Student: What is the starting design, and how does it sit?

Tutor: It is an antibody Fv against bacteriohemerythrin from Motiliproteus. The structures are predictions, and every effect on binding is a computational judgment of the modelled interface rather than a measurement.

Student: I have these sequences.

Target: MSRYLWRDEYAMGDAEVDAQHRKLFALLDQLYEAVCVGEGQDAVGGVLEELLAYTREHFHQEEVVMREIQYPGLEQHQREHEKLMAEVRHQLETFRRGERIVSIELLEFMNNWLGNHILKSDRLVSDFISGRG

Starting design: VH: EVQLQQSGAELVKPGSSVKISCKTSGDSLRNYGFNWVKQSHGKSLEWIGNIVPVFDMIRYNQKFKGKATLTVDKSSSTAYIQLNSLTSEDSAVYYCARHELPGSPKQSKLRLYWGQGTTLTVSS VL: DIVMTQSPASLSASVGDTVTITCRASEFISYYLTWYQQKQGGSPQLLVYAASKLADAVPSRFSGSGSGTQFSLKINRLQPEDFGTYYCQHRSYKSGAFGGGTKLEIK

A model of the two together, with the target as the first chain:
């Protein structure tokens, strides 16, 4: 049973964007699964690295779109992306040093961050595109 | 050293319920998952279900849904299985097995320990 | 539901022999396969996890192999203390299915 699920309210109406958001939640759920089994400690690190890499790529693509449409909130949106990436990188570094287990707090943080970012910051971009016309 | 202490043998009547405990020494339950396993006399091991307290995750083998209820008590570092509506077919040894949730790449080995088992006899 | 099929059900061998026990999964399970030894009167004990990794204090004469749906446990230079029953298990947060077991008797 999956714990971290795509929700219909996250849909932005763009097929590629929605697919990327679905993939982010799928990777988060994979991380949850690896943690629960307890056999895949190497796999936990690997899934976390894959999540980081995919998140970076996704944010880059969003920012390219925002530049192309001259979205006035680009700088603020980029700061949100940079904040998450720094936190995920920090968690990966502490995991690699053996200082921290992957915890429910991290998983809940990431799930809440992704949902809020989609519903608020990404929605504003979608609204701008629609209003523009 | 990790020690899982299960509660003692039970002799009970059909139709009753029983609750078997599995107490672990040491750390908070947040770092562990627990599996429960049934072994009837002369038979293979049957997986009943698992519980991962930190995630509030409980999964049951379909065969044991309605028969077994898995819980934990964080204050006493104890996992429990409750078996309801007992019949002679529930007579078995019941094991708990505790595994550590992953911490880091340096701690890549699986640390999995079994309790000593609890014999349940359901007799009229 | 994932079904684990273990063979043989029983096996007799002499001290010094090499034996192989197999376990097949009804669907792809990658490397998530665990082996246990249960001596008479005791609890199961972890031997091998992630298909091929030895647990602590397990002698190197034990080895696990396989991936996907087919897995093996090999015991080289069989010793008297290896008598008992061996089980495979697929472990995931969704499933903990066991094989039927292999009873190893020393001639």
């Amino acid at each position: 049973m999956s714990r971290y699920l795509w929700r219909d309210e996250y849909a932005m109406g763009d097929a590629e964007v929605d697919a990327q958001h679905r993939k982010l939640f799928a990777l988060l759920d994979q991380l949850y699964e690896a943690v629960c089994v307890g056999e895949g400690q190497d796999a936990v690190g690997g899934v976390l690295e894959e999540l980081l890499a995919y998140t970076r790529e996704h944010f880059h693509q969003e920012e390219v779109v925002m530049r192309e449409i001259q979205y006035p909130g680009l700088e603020q949106h980029q700061r949100e992306h940079e904040k998450l990436m720094a936190e995920v990188r920090h968690q990966l570094e502490t995991f690699r040093r053996g200082e921290r287990i992957v915890s429910i707090e991290l998983l809940e943080f990431m799930n809440n961050w992704l949902g809020n970012h989609i519903l608020k910051s990404d929605r504003l971009v979608s609204d701008f595109i629609s209003g523009r016309g | 050293e990790v020690q899982l202490q299960q509660s003692g043998a039970e002799l009970v009547k059909p139709g009753s319920s029983v609750k078997i405990s599995c107490k672990t020494s040491g750390d908070s339950l947040r770092n562990y998952g627990f599996n429960w396993v049934k072994q009837s006399h002369g038979k293979s091991l049957e997986w009943i279900g698992n519980i991962v307290p930190v995630f509030d995750m409980i999964r049951y083998n379909q065969k044991f849904k309605g028969k077994a209820t898995l819980t934990v008590d964080k204050s006493s570092s104890t996992a429990y299985i409750q078996l309801n509506s007992l019949t002679s077919e529930d007579s078995a040894v019941y094991y708990c097995a505790r595994h550590e949730l992953p911490g880091s790449p340096k701690q890549s080995k699986l640390r999995l320990y079994w309790g000593q088992g609890t014999t349940l006899t359901v007799s009229s | 539901d994932i079904v684990m099929t273990q063979s043989p059900a029983s096996l007799s061998a002499s001290v010094g022999d090499t034996v192989t026990i197999t376990c097949r999964a009804s669907e792809f399970i990658s490397y998530y396969l665990t082996w246990y030894q249960q001596k008479q009167g005791g609890s199961p004990q972890l031997l091998v996890y992630a298909a091929s990794k030895l647990a602590d204090a397990v002698p190197s004469r034990f080895s696990g192999s396989g991936s996907g749906t087919q897995f093996s446990l090999k015991i080289n230079r069989l010793q008297p203390e290896d008598f008992g029953t061996y089980y495979c298990q697929h472990r995931s947060y969704k499933s903990g299915a066991f094989g039927g077991g292999t009873k190893l008797e020393i001639k």

Tutor: HC and LC mark the heavy and light chains, each numbered sequentially; residues without a prefix are the target's. The Fv surrounds a helix end, Y32 to V37, and the following loop. HC F55 in CDR-H2 lies against Y32, V35, C36, I104 and L107. HC H99 and LC R91 hydrogen-bond to the backbone of C36 and V37, respectively, while salt bridges include HC R30 to E105 and LC R91 to E39.

Student: What does HC M57I do?

Tutor: Computed binding goes down. The CDR-H2 methionine rests on Y32, and with the shorter, branched isoleucine no reliable pose emerges, so the cause is unclear.

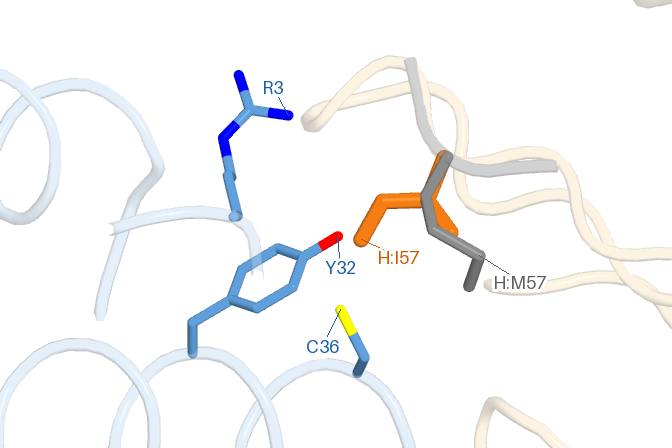
HC M57I overlaid on the earlier pose near R3, Y32 and C36, with the old side chain gray, the new orange and target residues blue. Throughout, dashed lines are the polar contacts of just the one model drawn; the text goes by what most predictions agree on, which may be fewer bonds.

Student: And HC R59W?

Tutor: It is computed to be favorable and becomes the baseline. In CDR-H2, arginine only grazes M1, whereas tryptophan lays its broad ring against S2. Elsewhere, HC S104 gains a backbone hydrogen bond to Q41 and LC S92 bonds to E33, so the benefit may be indirect.

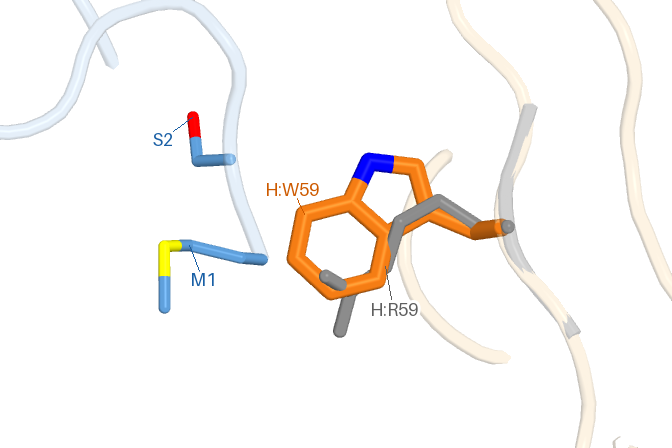
HC R59W beside M1 and S2.

Student: How about HC V54I + LC K94T?

Tutor: Computed binding falls. The larger isoleucine in CDR-H2 only brushes I104, which valine nestles against. In CDR-L3, uncharged threonine cannot keep lysine's salt bridge to D29. Either loss could matter.

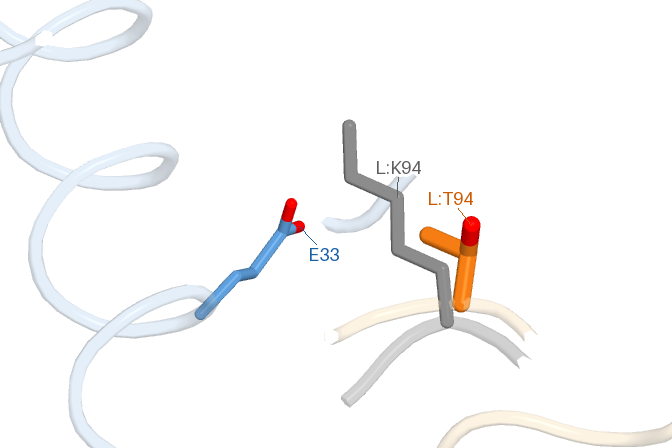
LC K94T near E33.

Student: What about HC S104Y + LC Y32F + LC Y93F?

Tutor: That combination is computed to be unfavorable. HC 104 in CDR-H3 loses its bond to Q41, and LC 32 in CDR-L1 keeps only E39, leaving E33 and V37. Without its hydroxyl, LC 93 in CDR-L3 no longer bonds to D29, and it also leaves Y32 and C36.

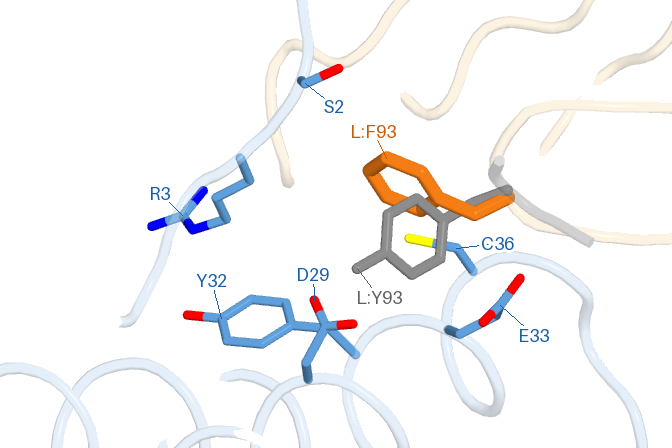
LC Y93F with S2, R3, D29, Y32, E33 and C36.

Student: And HC G33A + HC M57I?

Tutor: Computed binding goes up, making this the baseline. Alanine adds a methyl in CDR-H1 that just reaches C36, while isoleucine keeps methionine's contacts with Y4 and Y32 but not R3. HC R30 gains a salt bridge to E108. Isoleucine's effect evidently depends on context, perhaps on HC A33 or W59.

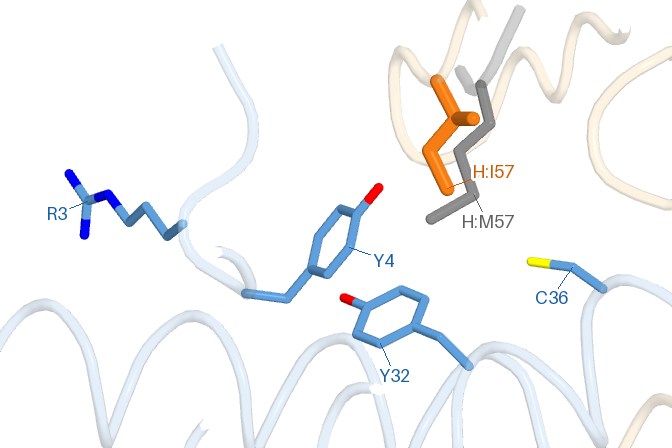
HC M57I among R3, Y4, Y32 and C36.

Student: What happens with HC G103I?

Tutor: Computed binding holds about level, so the baseline stays. Glycine in CDR-H3 skims I101 and S103; isoleucine makes hydrophobic contact with I101 and I104. However, HC L101 leaves I104 and the bridge to E108 goes, possibly cancelling the gain.

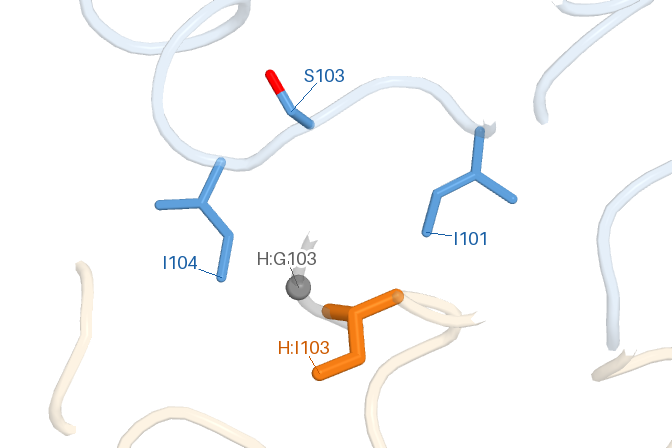
HC G103I with I101, S103 and I104.

Student: And the reversion HC W59R?

Tutor: It is computed to be unfavorable. Tryptophan here only brushes Y4 and L5, and arginine only Y4, but HC I57 loses Y32. The ring may help by supporting its neighbors.

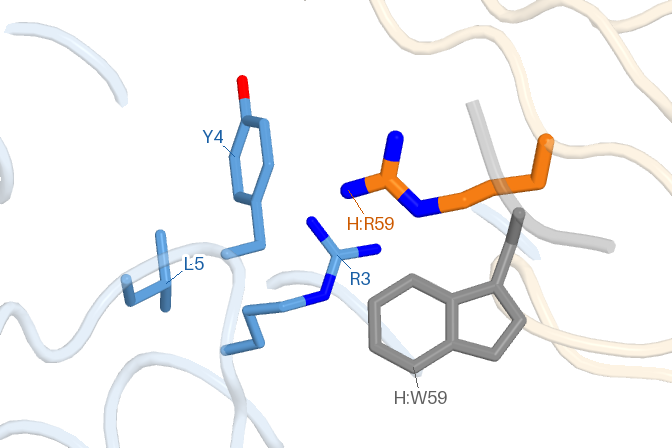
HC W59R near R3, Y4 and L5.

Student: What about HC R30Y + HC P105G + LC Y32L?

Tutor: Computed binding drops sharply, and the pose shifts. Tyrosine in CDR-H1 forfeits the salt bridges to E105 and E108. Glycine, probably loosening CDR-H3, swaps a backbone bond with I101 for one with Q41, and leucine touches E33 instead of V37. Their effects cannot be separated.

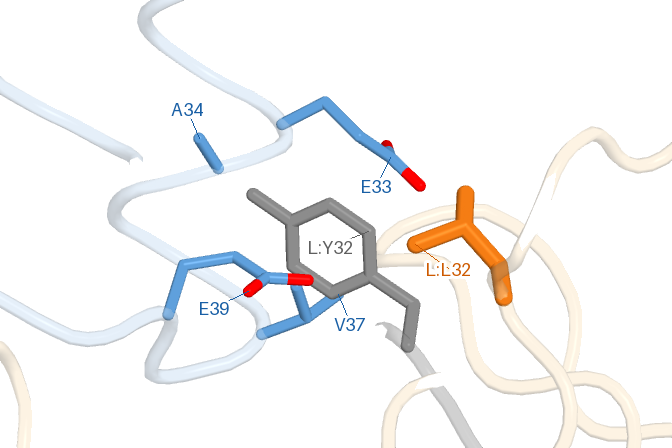
LC Y32L with E33, A34, V37 and E39.

Student: How does HC V52L + LC Y93D fare?

Tutor: It is computed to be strongly unfavorable, with no dependable pose. Leucine enlarges a CDR-H2 residue beside C36. Aspartate removes a ring that contacts Y4, D29, Y32, E33 and C36, and its negative charge would plausibly repel D29 and E33.

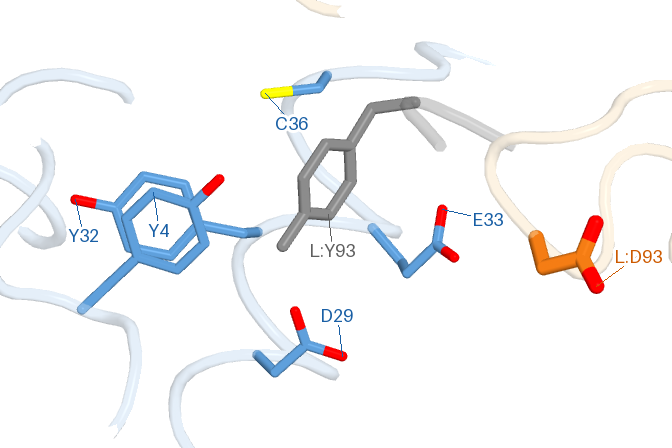
LC Y93D overlaid on the earlier pose near Y4, D29, Y32, E33 and C36.

Student: And HC R30K + HC V52I?

Tutor: Computed binding hardly moves, and neither is kept. Lysine retains the charge but not the bridges to E105 and E108, while isoleucine meets C36 more fully than valine. These may offset each other, or the bridges may contribute little.

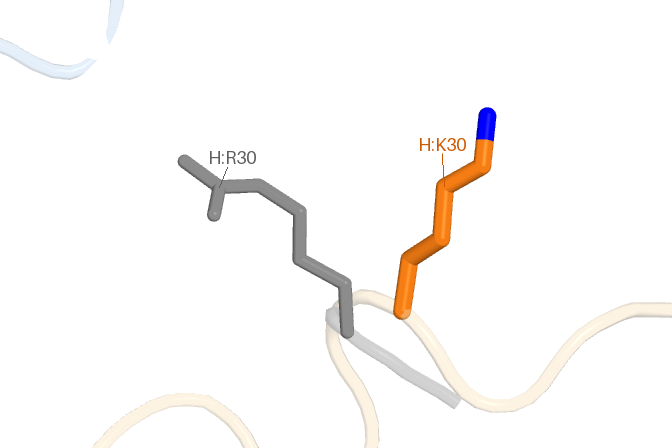
HC R30K, with no target residue close enough to draw.

Student: What about HC H99Q + HC Q107D?

Tutor: Computed binding goes down steeply. Both sit in CDR-H3. Histidine bonds to the backbone of C36 and V37, glutamine only to C36. At HC 107, shorter, charged aspartate nearly loses I101 and adds negative charge against an acidic site. The modest contact changes don't fully explain the drop.

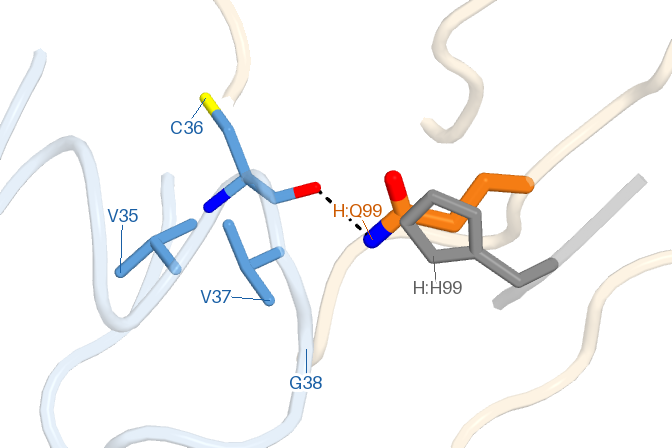
HC H99Q with V35, C36, V37 and G38.

Student: And LC Y31N?

Tutor: It is computed to be roughly neutral, leaving the baseline unchanged. The CDR-L1 tyrosine bonds to the backbone of G40 and D42, and asparagine makes no lasting contact. Those bonds seem dispensable, or offset by gains such as HC F55 reaching V35.

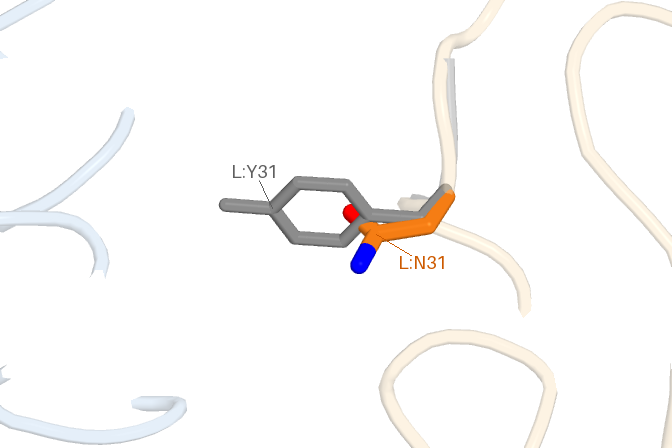
LC Y31N, with no target residue within drawing range.

Student: How about HC F55Q + LC R91N + LC S92T?

Tutor: Computed binding falls a long way, and the complex cannot be placed with confidence. Polar glutamine replaces the ring against Y32, C36, I104 and L107. In CDR-L3, asparagine lacks arginine's reach to V37 and charge for E39, and threonine adds bulk where serine bonds to E33. Any could contribute.

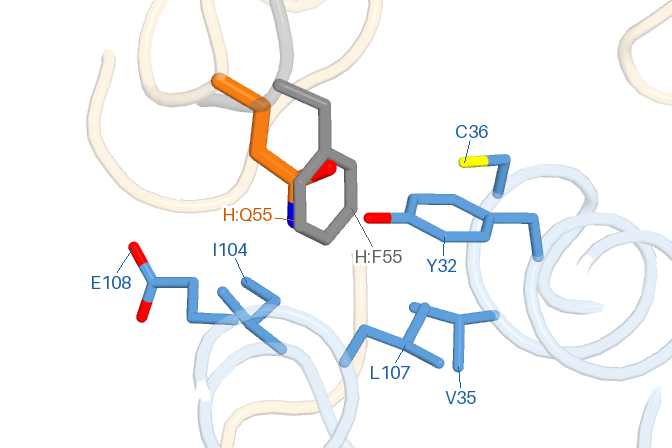
HC F55Q overlaid on the earlier pose near Y32, V35, C36, I104, L107 and E108.

Student: What does HC L101P + HC G103A + LC Y32F do?

Tutor: It is computed to be very unfavorable. Proline gives up leucine's hydrophobic contacts with V35, C36 and I104, and alanine loses glycine's faint ones. The pose shifts, with LC 32 moving from V37 to Q30, A34 and E39. The prolines and alanine together may reshape CDR-H3.

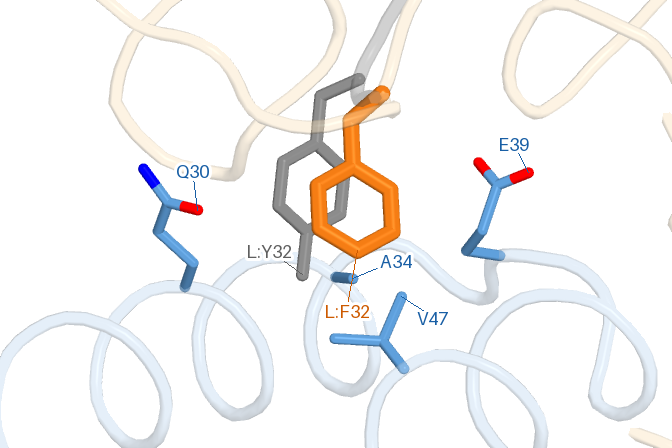
LC Y32F with Q30, A34, E39 and V47.

Student: And HC E100P + HC P102A + HC G103I?

Tutor: Computed binding rises, and all three enter the baseline. HC 100 grazes G38 before and after, but loses a negative charge. Unlike proline, alanine has a backbone NH, and HC 102 now adds backbone hydrogen bonds with V35 and Q41 to its V35 contact. Isoleucine meets I104. Since HC G103I alone is neutral, the gain probably needs at least one of the others.

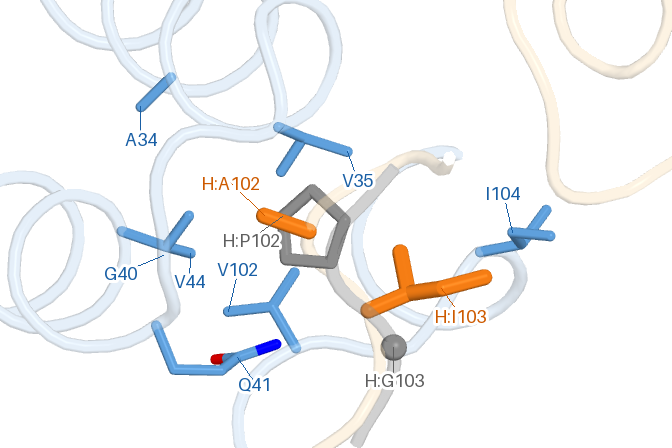
HC P102A + HC G103I with A34, V35, G40, Q41, V44, V102 and I104.

Student: What about HC L101P + LC Y31N?

Tutor: Computed binding drops heavily, with no trustworthy pose. Leucine's contact is with C36, while the tyrosine only skims E39 and A43. LC Y31N is neutral on the earlier baseline, so suspicion falls on proline, which would follow HC P100 and constrain the loop.

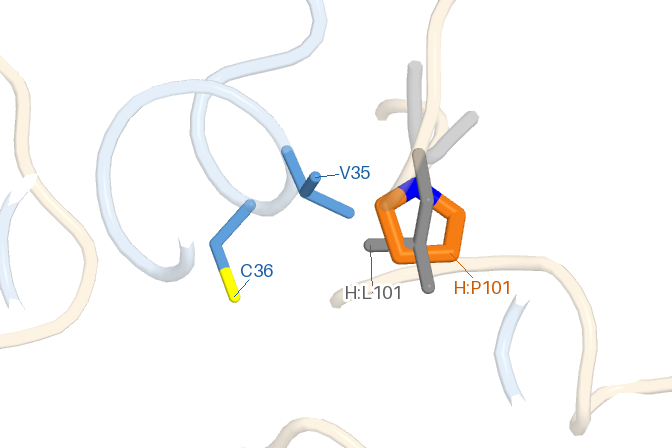
HC L101P overlaid on the earlier pose near V35 and C36.

Student: And HC A102F + HC I103G?

Tutor: The pair is computed to be unfavorable. Phenylalanine keeps the backbone bond with V35 and reaches G40, V44 and F95, but loses Q41. Glycine gives up I104, and HC P105 leaves E99 and R100. The extra aromatic contact apparently doesn't compensate.

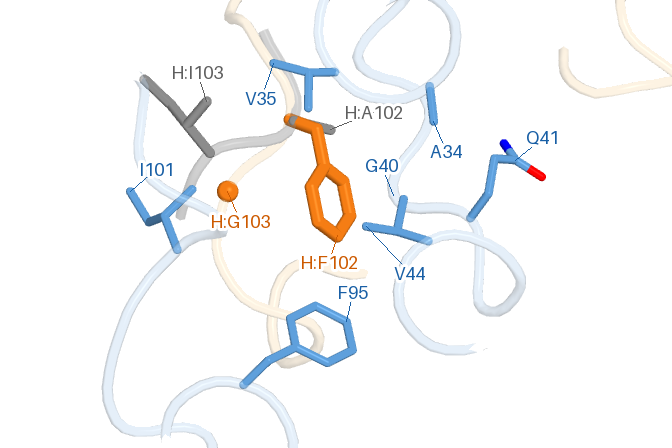
HC A102F + HC I103G with A34, V35, G40, Q41, V44, F95 and I101.

Student: Which design comes out best?

Tutor: The one carrying HC G33A + M57I + R59W + E100P + P102A + G103I, with LC unchanged. Its computed binding is far above the start's, though the predicted interface is only moderately confident.

Final design: VH: EVQLQQSGAELVKPGSSVKISCKTSGDSLRNYAFNWVKQSHGKSLEWIGNIVPVFDIIWYNQKFKGKATLTVDKSSSTAYIQLNSLTSEDSAVYYCARHPLAISPKQSKLRLYWGQGTTLTVSS VL: DIVMTQSPASLSASVGDTVTITCRASEFISYYLTWYQQKQGGSPQLLVYAASKLADAVPSRFSGSGSGTQFSLKINRLQPEDFGTYYCQHRSYKSGAFGGGTKLEIK

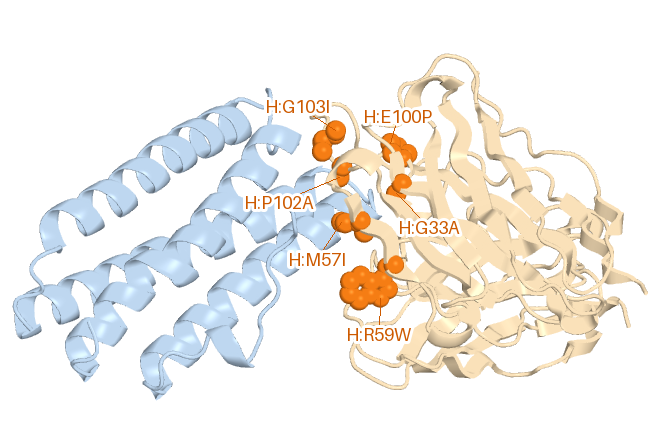
The final complex, with the target pale blue, the binder pale orange and side chains that differ from the start as orange spheres.

Student: So what does this target want?

Tutor: The predictions favor hydrophobic cover around V35, C36 and I104, from aromatic HC F55 and aliphatic HC V54, L101 and I103, with tryptophan over arginine at HC 59. They favor hydrogen bonds to the backbone at the helix end, from HC H99, a small HC A102 and LC R91. Along the acidic side, they favor LC R91 for E39, LC K94 for D29, and LC S92 and Y93 around E33.

Changes to avoid are proline at HC 101, polar replacement of HC F55, aspartate at LC 93 or HC 107, and swapping LC Y32, although all that evidence comes from combined mutations. LC 31 looks more forgiving, as does HC 30 when it stays positive.